# Shaping a minibinder against a bacterial beta-glucanase

Target beta-glucanase: MTSTHTSARWRRLAIPAALALAGAVALTPAGHAAPAAAPAAGFSDDFDGPAGSPADGSKWNYETGDNNGNNHERQWYTAGAANGALDGQGHLVITAKKENSGNNCWYGACQYTSARLNTAGKFSQAYGHLEVRMKLPRGQGMWPAFWMLGGGQWPDDGEIDIMENIGKEPNTVHGTIHGPGYSGAGGIGAAFNGPNFSDDFHTYAVDWSPDKIVWLVDGQAYQTRTPADLNGKKWVYDHPFYLILNLAVGGDWPGDPDGSTQFPQQLVVDYVHVS

Starting 94-residue binder: RYNTAGMPLPSKRRYLADLKEQLPEHIASVIEADGGSGVIYRALFLLPEEDAGDNSEEGKRNRKNRVKFQLMLREIEDAERDLAAAEAADAARR

Backbone model:
């Protein structure tokens, strides 16, 4: 029974010392024009804009539907600002509501609405520092996430989950990768146990390089993955991925909302920064 | 999280095979003996969580493993249904 061992029993708190090169000085010779800047890599959304507006359509797509019943999720994702709107105070607010939307889900008449936004066709990047600052919803059945997909055939083209949380475990967030032969429940990841993440904003990030991904919560590294962790399976985190923000309701992992669950619930996003 | 929509038929077959390969060997043997139906494995995963109050490291590990296997079984069932539908559609086109 060898499948019960995680591939990496050793969690390195690889908080890289700031890569400040002591004594390094960038000298620009006098009289030379600065070299033309490389095109800026990265992505930034601070979610500034009028209250009630949708997220910036040049950056984000709204997905619609019940995610094809995947994971037995119970929400209907809506287009536009109904479930994903700016609040006028620099936040994107994704709101899960208990309501009859008039749509059919895999289980019958849909009972919940929420939002799922992505940057497909608008922004993708390989490698860098990818960070979200957000305050999580609370309660049984909540499944907020900030994550990334490779854009090709899943799982072969890869998935990086920067943060997943389930409402019944409010003190725990997860970082996970999925690829060919290690996907779904077999994804490779770890948990970070901390404060109740629904009580305040926190930052969730990865530092992603060609052969390594490091997950951080509030700047503290808690998980590092490399090709060695895959036990001979393919490392697919070597090409551009696009961003996804969502609040799923119910599903196999979190379980469904129950009588204790209060609605509406909100995933409040302060910013997404990619450098 | 996952998305199998739109997989080509050979990829659906490989995906299902990969999911089954992730199962512990003793669970995989029971599924194979049951003709691939998974009925016996579903009975195993419906057993009560008798370690619910055990906060030792072993108890925590047992609960995490049980949840993981329940999720794996559901994923296998979904992949089997998806593959069967795709094979039926392909046969109808021939």
């Amino acid at each position: 029974m060898t499948s019960t061992h995680t591939s990496a029993r050793w969690r390195r708190l690889a908080i890289p010392a700031a890569l400040a090169l002591a004594g390094a000085v960038a000298l620009t010779p006098a009289g030379h024009a600065a070299p033309a800047a490389a095109p800026a890599a990265g992505f930034s959304d601070d979610f500034d804009g009028p209250a009630g507006s949708p997220a910036d359509g040049s950056k984000w797509n709204y997905e619609t539907g019940d995610n094809n019943g995947n994971n037995h999720e119970r929400q209907w994702y809506t287009a536009g600002a109904a479930n994903g709107a700016l609040d006028g105070q620099g936040h994107l607010v994704i709101t899960a509501k208990k309501e009859n939307s008039g749509n059919n889900c895999w289980y019958g008449a849909c009972q919940y609405t929420s939002a799922r936004l992505n940057t497909a066709g608008k922004f993708s990047q390989a490698y860098g520092h990818l960070e979200v600052r957000m305050k999580l919803p609370r309660g049984q059945g909540m499944w907020p996430a900030f994550w990334m997909l490779g854009g090709g055939q899943w799982p072969d083209d890869g998935e990086i989950d920067i943060m997943e949380n389930i409402g019944k475990e409010p003190n725990t967030v997860h970082g996970t990768i999925h690829g060919p032969g290690y996907s779904g429940a077999g994804g490779i990841g770890a948990a970070f146990n901390g404060p109740n993440f629904s009580d305040d904003f926190h930052t969730y990030a990865v530092d992603w390089s060609p052969d390594k991904i490091v997950w951080l919560v509030d700047g503290q590294a808690y998980q590092t993955r490399t090709p060695a962790d895959l036990n001979g399976k393919k490392w697919v985190y070597d090409h551009p991925f696009y961003l996804i923000l969502n609040l799923a309701v119910g599903g196999d992992w979190p379980g469904d909302p129950d009588g204790s669950t209060q609605f509406p619930q909100q995933l409040v996003v302060d910013y997404v920064h990619v450098s | 999280r996952y998305n199998t929509a739109g997989m080509p038929l050979p990829s659906k077959r490989r995906y299902l095979a990969d999911l089954k390969e992730q199962l512990p060997e003793h669970i995989a043997s029971v599924i194979e003996a049951d003709g691939g139906s998974g009925v016996i494995y579903r009975a195993l995963f419906l057993l009560p969580e008798e370690d619910a109050g055990d906060n030792s490291e072993e108890g925590k590990r047992n609960r995490k493993n049980r949840v993981k296997f329940q999720l794996m079984l559901r994923e296998i069932e979904d992949a089997e249904r998806d593959l069967a539908a795709a094979e039926a559609a392909d046969a109808a086109r021939r």

The site combines strands bearing tryptophans and glutamates with surrounding loops. The binder's N-terminal loop reaches the strands, helix 1 lies against target W154 and G181, and helix 3 meets target A185, D252 and W253.

All structures and binding outcomes here are computed, not measured. Each variant is made from the best design so far, the parent, and replaces it only if predicted to bind better.

## The N-terminal loop and its supporting helices

Problem: How does the R1K, L19Y, H26N variant fare against the parent?

Solution: It is predicted to fare far worse. In the parent, binder R1 rests against target W143 and W147 and forms a salt bridge with E164. On helix 1, L19 grazes target S183 and H26 has no lasting contact. The variant cannot be placed reliably, so the cause is unresolved.

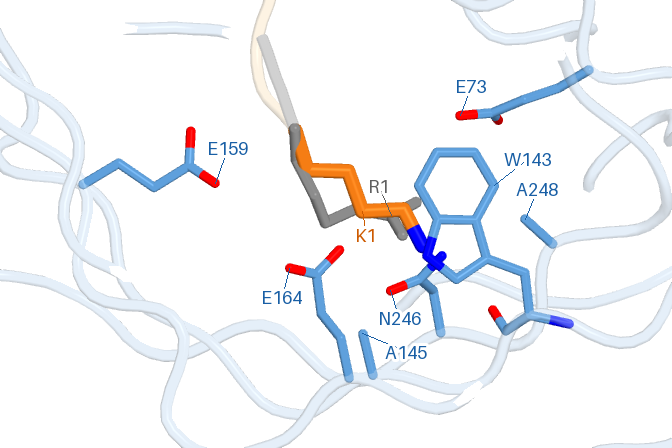
R1K near target W143, E159 and E164, with the old side chain gray, the new orange and target residues blue. These views use one predicted model apiece and draw its polar contacts as dashes; the description keeps to bonds found in a majority of the models.

Problem: Is the effect of Y2N with L71N enhancing, neutral or detrimental?

Solution: Strongly detrimental to predicted affinity. Binder Y2 lies against target N71 and W154, while L71 on helix 3 meets target A185, D252 and W253. No dependable binding mode remains, perhaps because asparagines cover these largely nonpolar surfaces poorly.

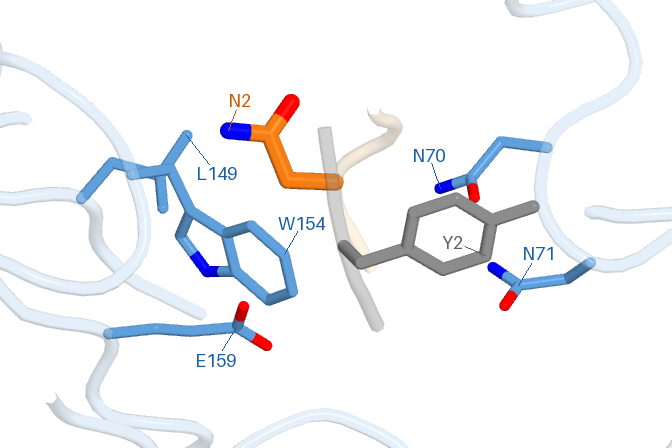
Y2N near target N71, L149 and W154.

## The helices and the target's G181 loop

Problem: Is the T4V, Q22N, R74Y variant better, worse or the same?

Solution: About the same in predicted binding. Binder N22 keeps the hydrogen bond to the target's G181 backbone, and loop position 4 still lacks a steady partner. On helix 3, Y74 touches target D252 without arginine's salt bridge, suggesting that the charge pair is dispensable here.

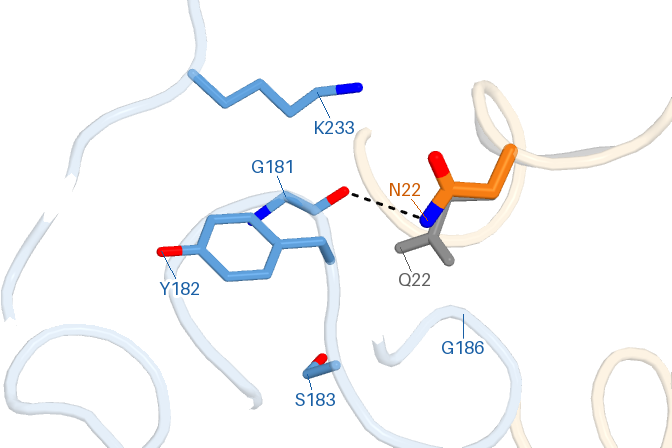
Q22N beside target G181, Y182 and S183.

Problem: How does predicted affinity change with Q22M?

Solution: It rises, and this variant becomes the parent. Binder residue 22 trades its hydrogen bond to target G181 for packing across G181, Y182 and S183. The binder shifts, and its M72 meets target A185. A flexible, nonpolar chain seems to fit this loop well.

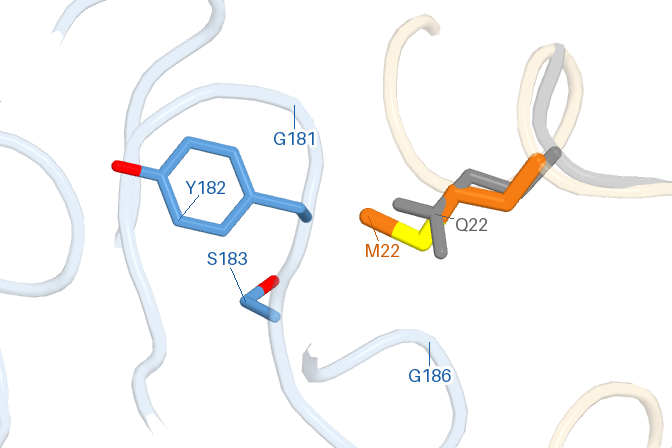
Q22M beside target G181, Y182 and S183.

Problem: Does D18N with E75H improve, impair or maintain binding?

Solution: It is expected to impair binding severely. D18 on helix 1 touches target G181, while E75 on helix 3 lies against target G184 and A185, hydrogen-bonding to the latter's backbone. The variant has no convincing placement. Histidine may fail to reproduce that bond, though either substitution could be responsible.

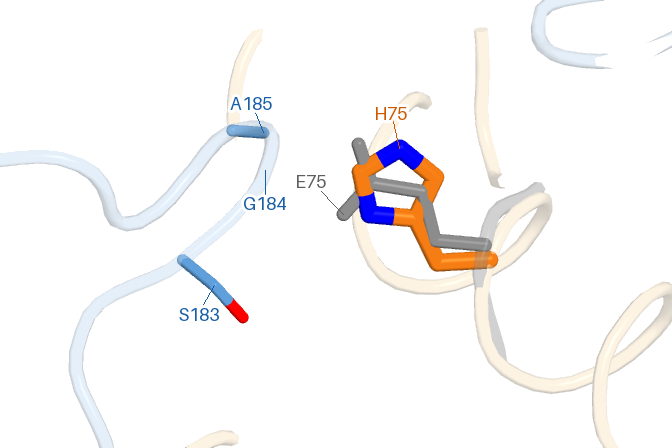
E75H near target S183, G184 and A185.

## The N-terminal loop at the strands

Problem: With R1H and M7N, does binding drop, climb or hold?

Solution: Predicted binding climbs, and both substitutions are kept. Binder residue 1 leaves target W143 and E164 to pack against and hydrogen-bond with H178. Where binder M7 only brushes target W154, N7 bonds to its backbone and touches Q153. The binder shifts, bringing its P8 to target Q153 and its K68 to target A185. Either new hydrogen bond may contribute.

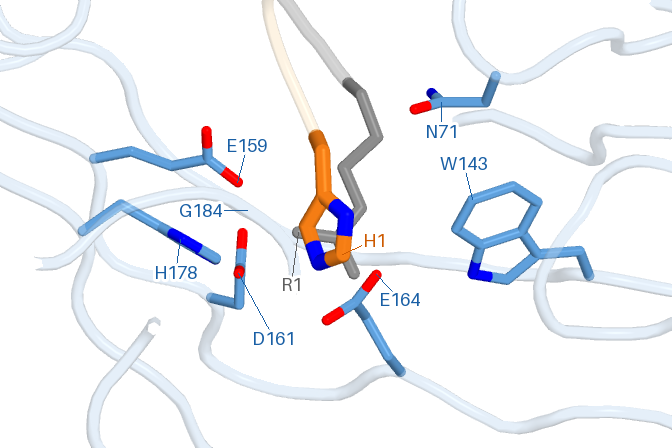
R1H among target W143, E164 and H178.

## The binder's middle loop and helix 3

Problem: How does P48D fare against the parent?

Solution: About equally, by prediction. Neither proline nor aspartate at this binder loop position makes lasting contact with the target.

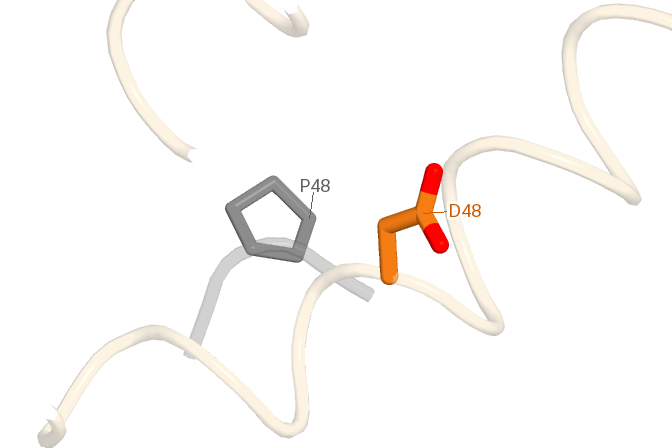
P48D, with no target residue near enough to draw.

Problem: Is L47S with V67F enhancing, neutral or detrimental?

Solution: Detrimental to modelled affinity. Neither original residue steadily touches the target, nor does S47 in the loop. The binder adopts a different placement, with F67 on helix 3 against target S44, H273, V274 and S275. An exposed aromatic ring may favor this competing patch.

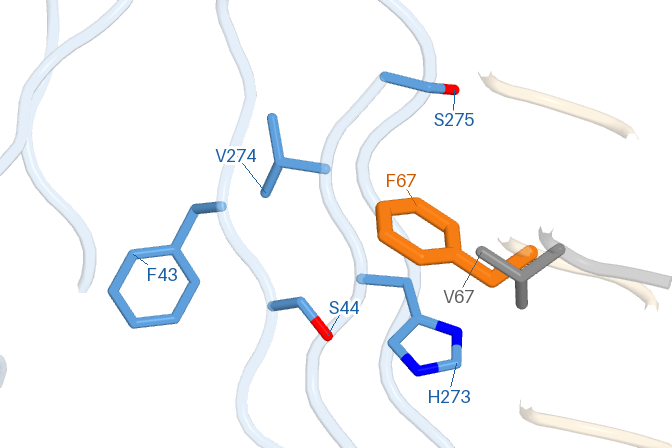
V67F near target S44, H273, V274 and S275.

Problem: Is E49D better, worse or the same?

Solution: About the same in computed binding. This binder loop residue shortens but keeps its charge, and neither form engages the target.

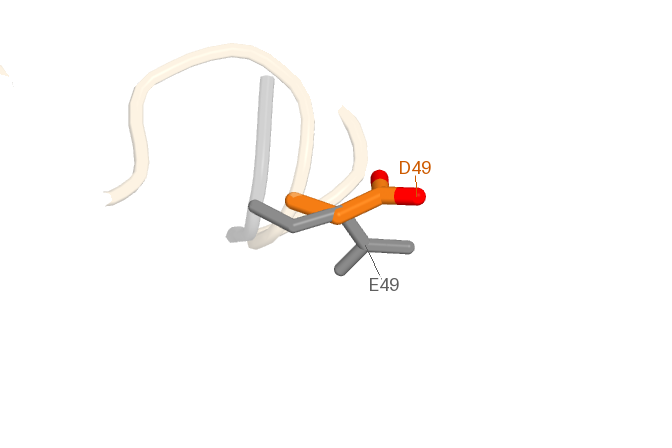
E49D, with no target residue near enough to draw.

## Around target W154 and D252

Problem: How does predicted affinity change with Y2S, I40G and K64E?

Solution: It rises sharply, and all three pass into the parent. Binder S2 retains tyrosine's contacts with target L149, W154 and E159, and adds a hydrogen bond from its own backbone to target N70. Binder R74 also reaches target H72. Positions 40 (helix 2) and 64 (helix 3) have no steady target partner before or after. A smaller residue 2 may let the loop settle, but its effect is not isolated.

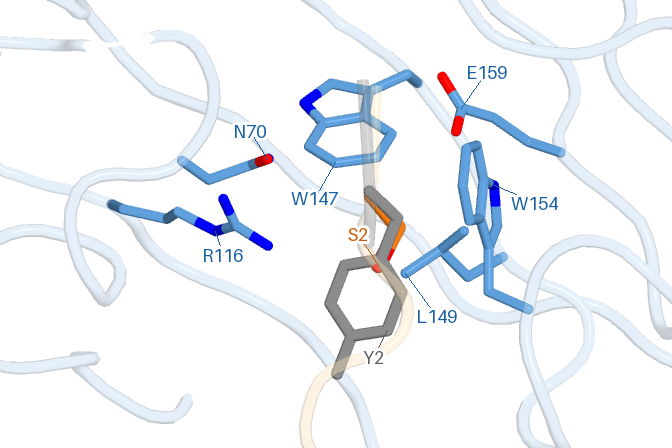
Y2S among target N70, L149, W154 and E159.

Problem: Do E25K, L71M and R74K together improve, impair or maintain binding?

Solution: They are predicted to impair it greatly. In the parent, E25 on helix 1 pairs with target K233, binder L71 covers target A185, D252 and W253, and binder R74 bonds to target H72 and D252. No reliable complex emerges for the variant. Repulsion between binder K25 and target K233 is plausible, as is a poorer fit of helix 3.

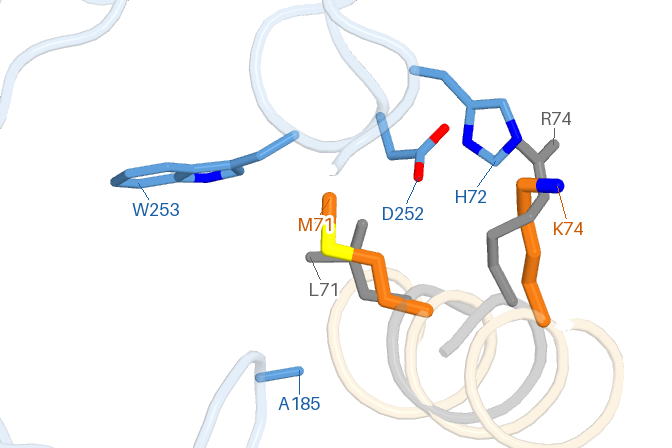
L71M and R74K near target H72, A185, D252 and W253.

## Helix 1 and the loop before it

Problem: With M22Y, does binding drop, climb or hold?

Solution: Predicted binding drops steeply. Binder Y22 keeps methionine's contacts with target G181, Y182 and G186 and adds hydrogen bonds along G181 to S183. However, binder K68 and L71 both lose target A185. The bulky ring may win local bonds at the expense of helix 3.

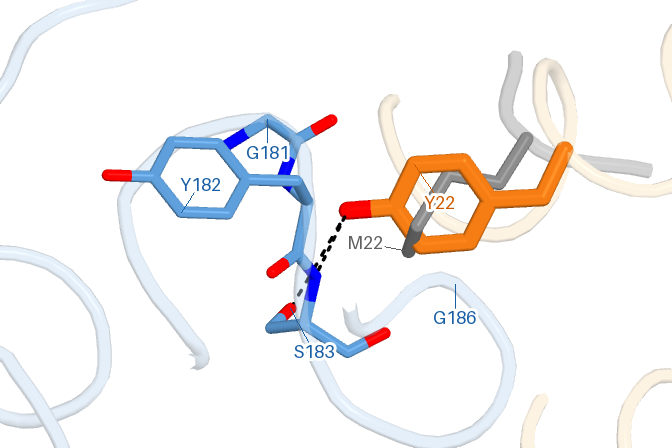
M22Y beside target G181, Y182, S183 and G186.

Problem: How does H1F with D78N fare against the parent?

Solution: It is predicted to fare worse. Binder residue 1 moves its packing from target E159 and H178 to a pocket including W143 and W147. On helix 3, N78 replaces a like-charge approach to target D252 with a hydrogen bond. Yet the binder shifts, its N7 and P8 release target Q153, and the bond to the target's W154 backbone breaks. These losses may outweigh the gains.

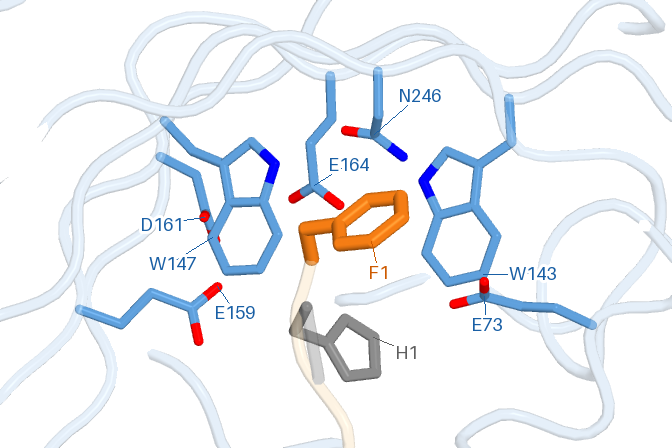
H1F among target W143, W147, E159 and E164.

Problem: Is L19R enhancing, neutral or detrimental?

Solution: Detrimental to predicted affinity. Binder L19 only skims target S183, whereas R19 hydrogen-bonds to its side chain and backbone. These contacts do not explain the decline.

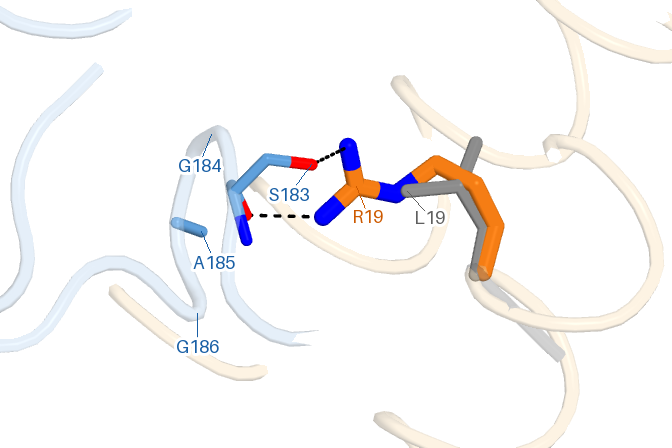
L19R near target S183, G184 and A185.

Problem: Is P8L better, worse or the same?

Solution: Worse in modelled binding. Binder P8 rests on target Q153, but L8 finds no steady partner. Binder T4 also loses target W154, and binder N7 loses both Q153 and W154. Proline's rigidity probably holds this loop in shape.

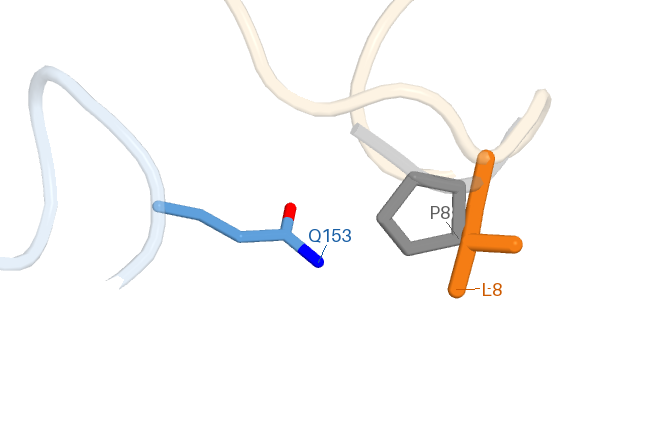
P8L beside target Q153.

## The whole interface

The best design carries R1H, Y2S, M7N, Q22M, I40G and K64E. It is predicted to bind far better than the start, with a confidently modelled interface.

Final binder: HSNTAGNPLPSKRRYLADLKEMLPEHIASVIEADGGSGVGYRALFLLPEEDAGDNSEEGKRNRENRVKFQLMLREIEDAERDLAAAEAADAARR

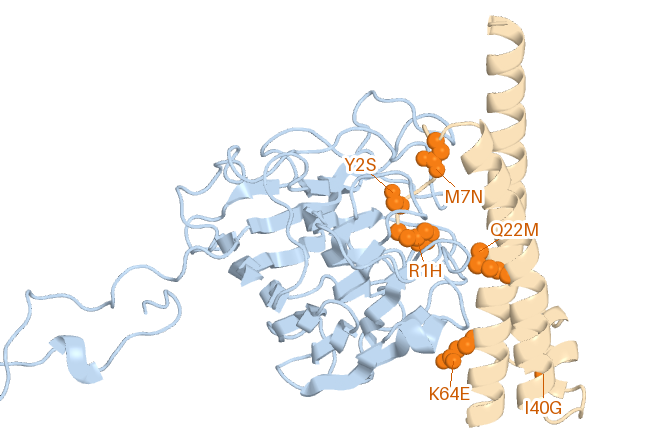
The final complex, with the target pale blue, the binder pale orange and substituted side chains as orange spheres.

In the binder's N-terminal loop, the predictions favor H1 against target H178, a small S2 near target N70 and W154, and a polar N7 bonded to the target's W154 backbone, though each arrives alongside other substitutions. They also favor a rigid P8 against target Q153.

On helix 1, they favor flexible, nonpolar M22 along the target's G181 loop and leucine over arginine at 19. The best design also retains aromatic Y15 on target W154, D18 at target G181 and acidic E25 opposite target K233. On helix 3, it keeps hydrophobic L71 and hydrogen-bonding E75 at target A185, with R74 at target H72 and D252, although none of these is tested alone.

The predictions argue against a bulky ring at binder position 22 and, less certainly, at 1 or 67, while aspartate at 48 or 49 offers nothing. Above all, they favor keeping target Q153, W154 and A185 engaged together over adding hydrogen bonds at any one spot.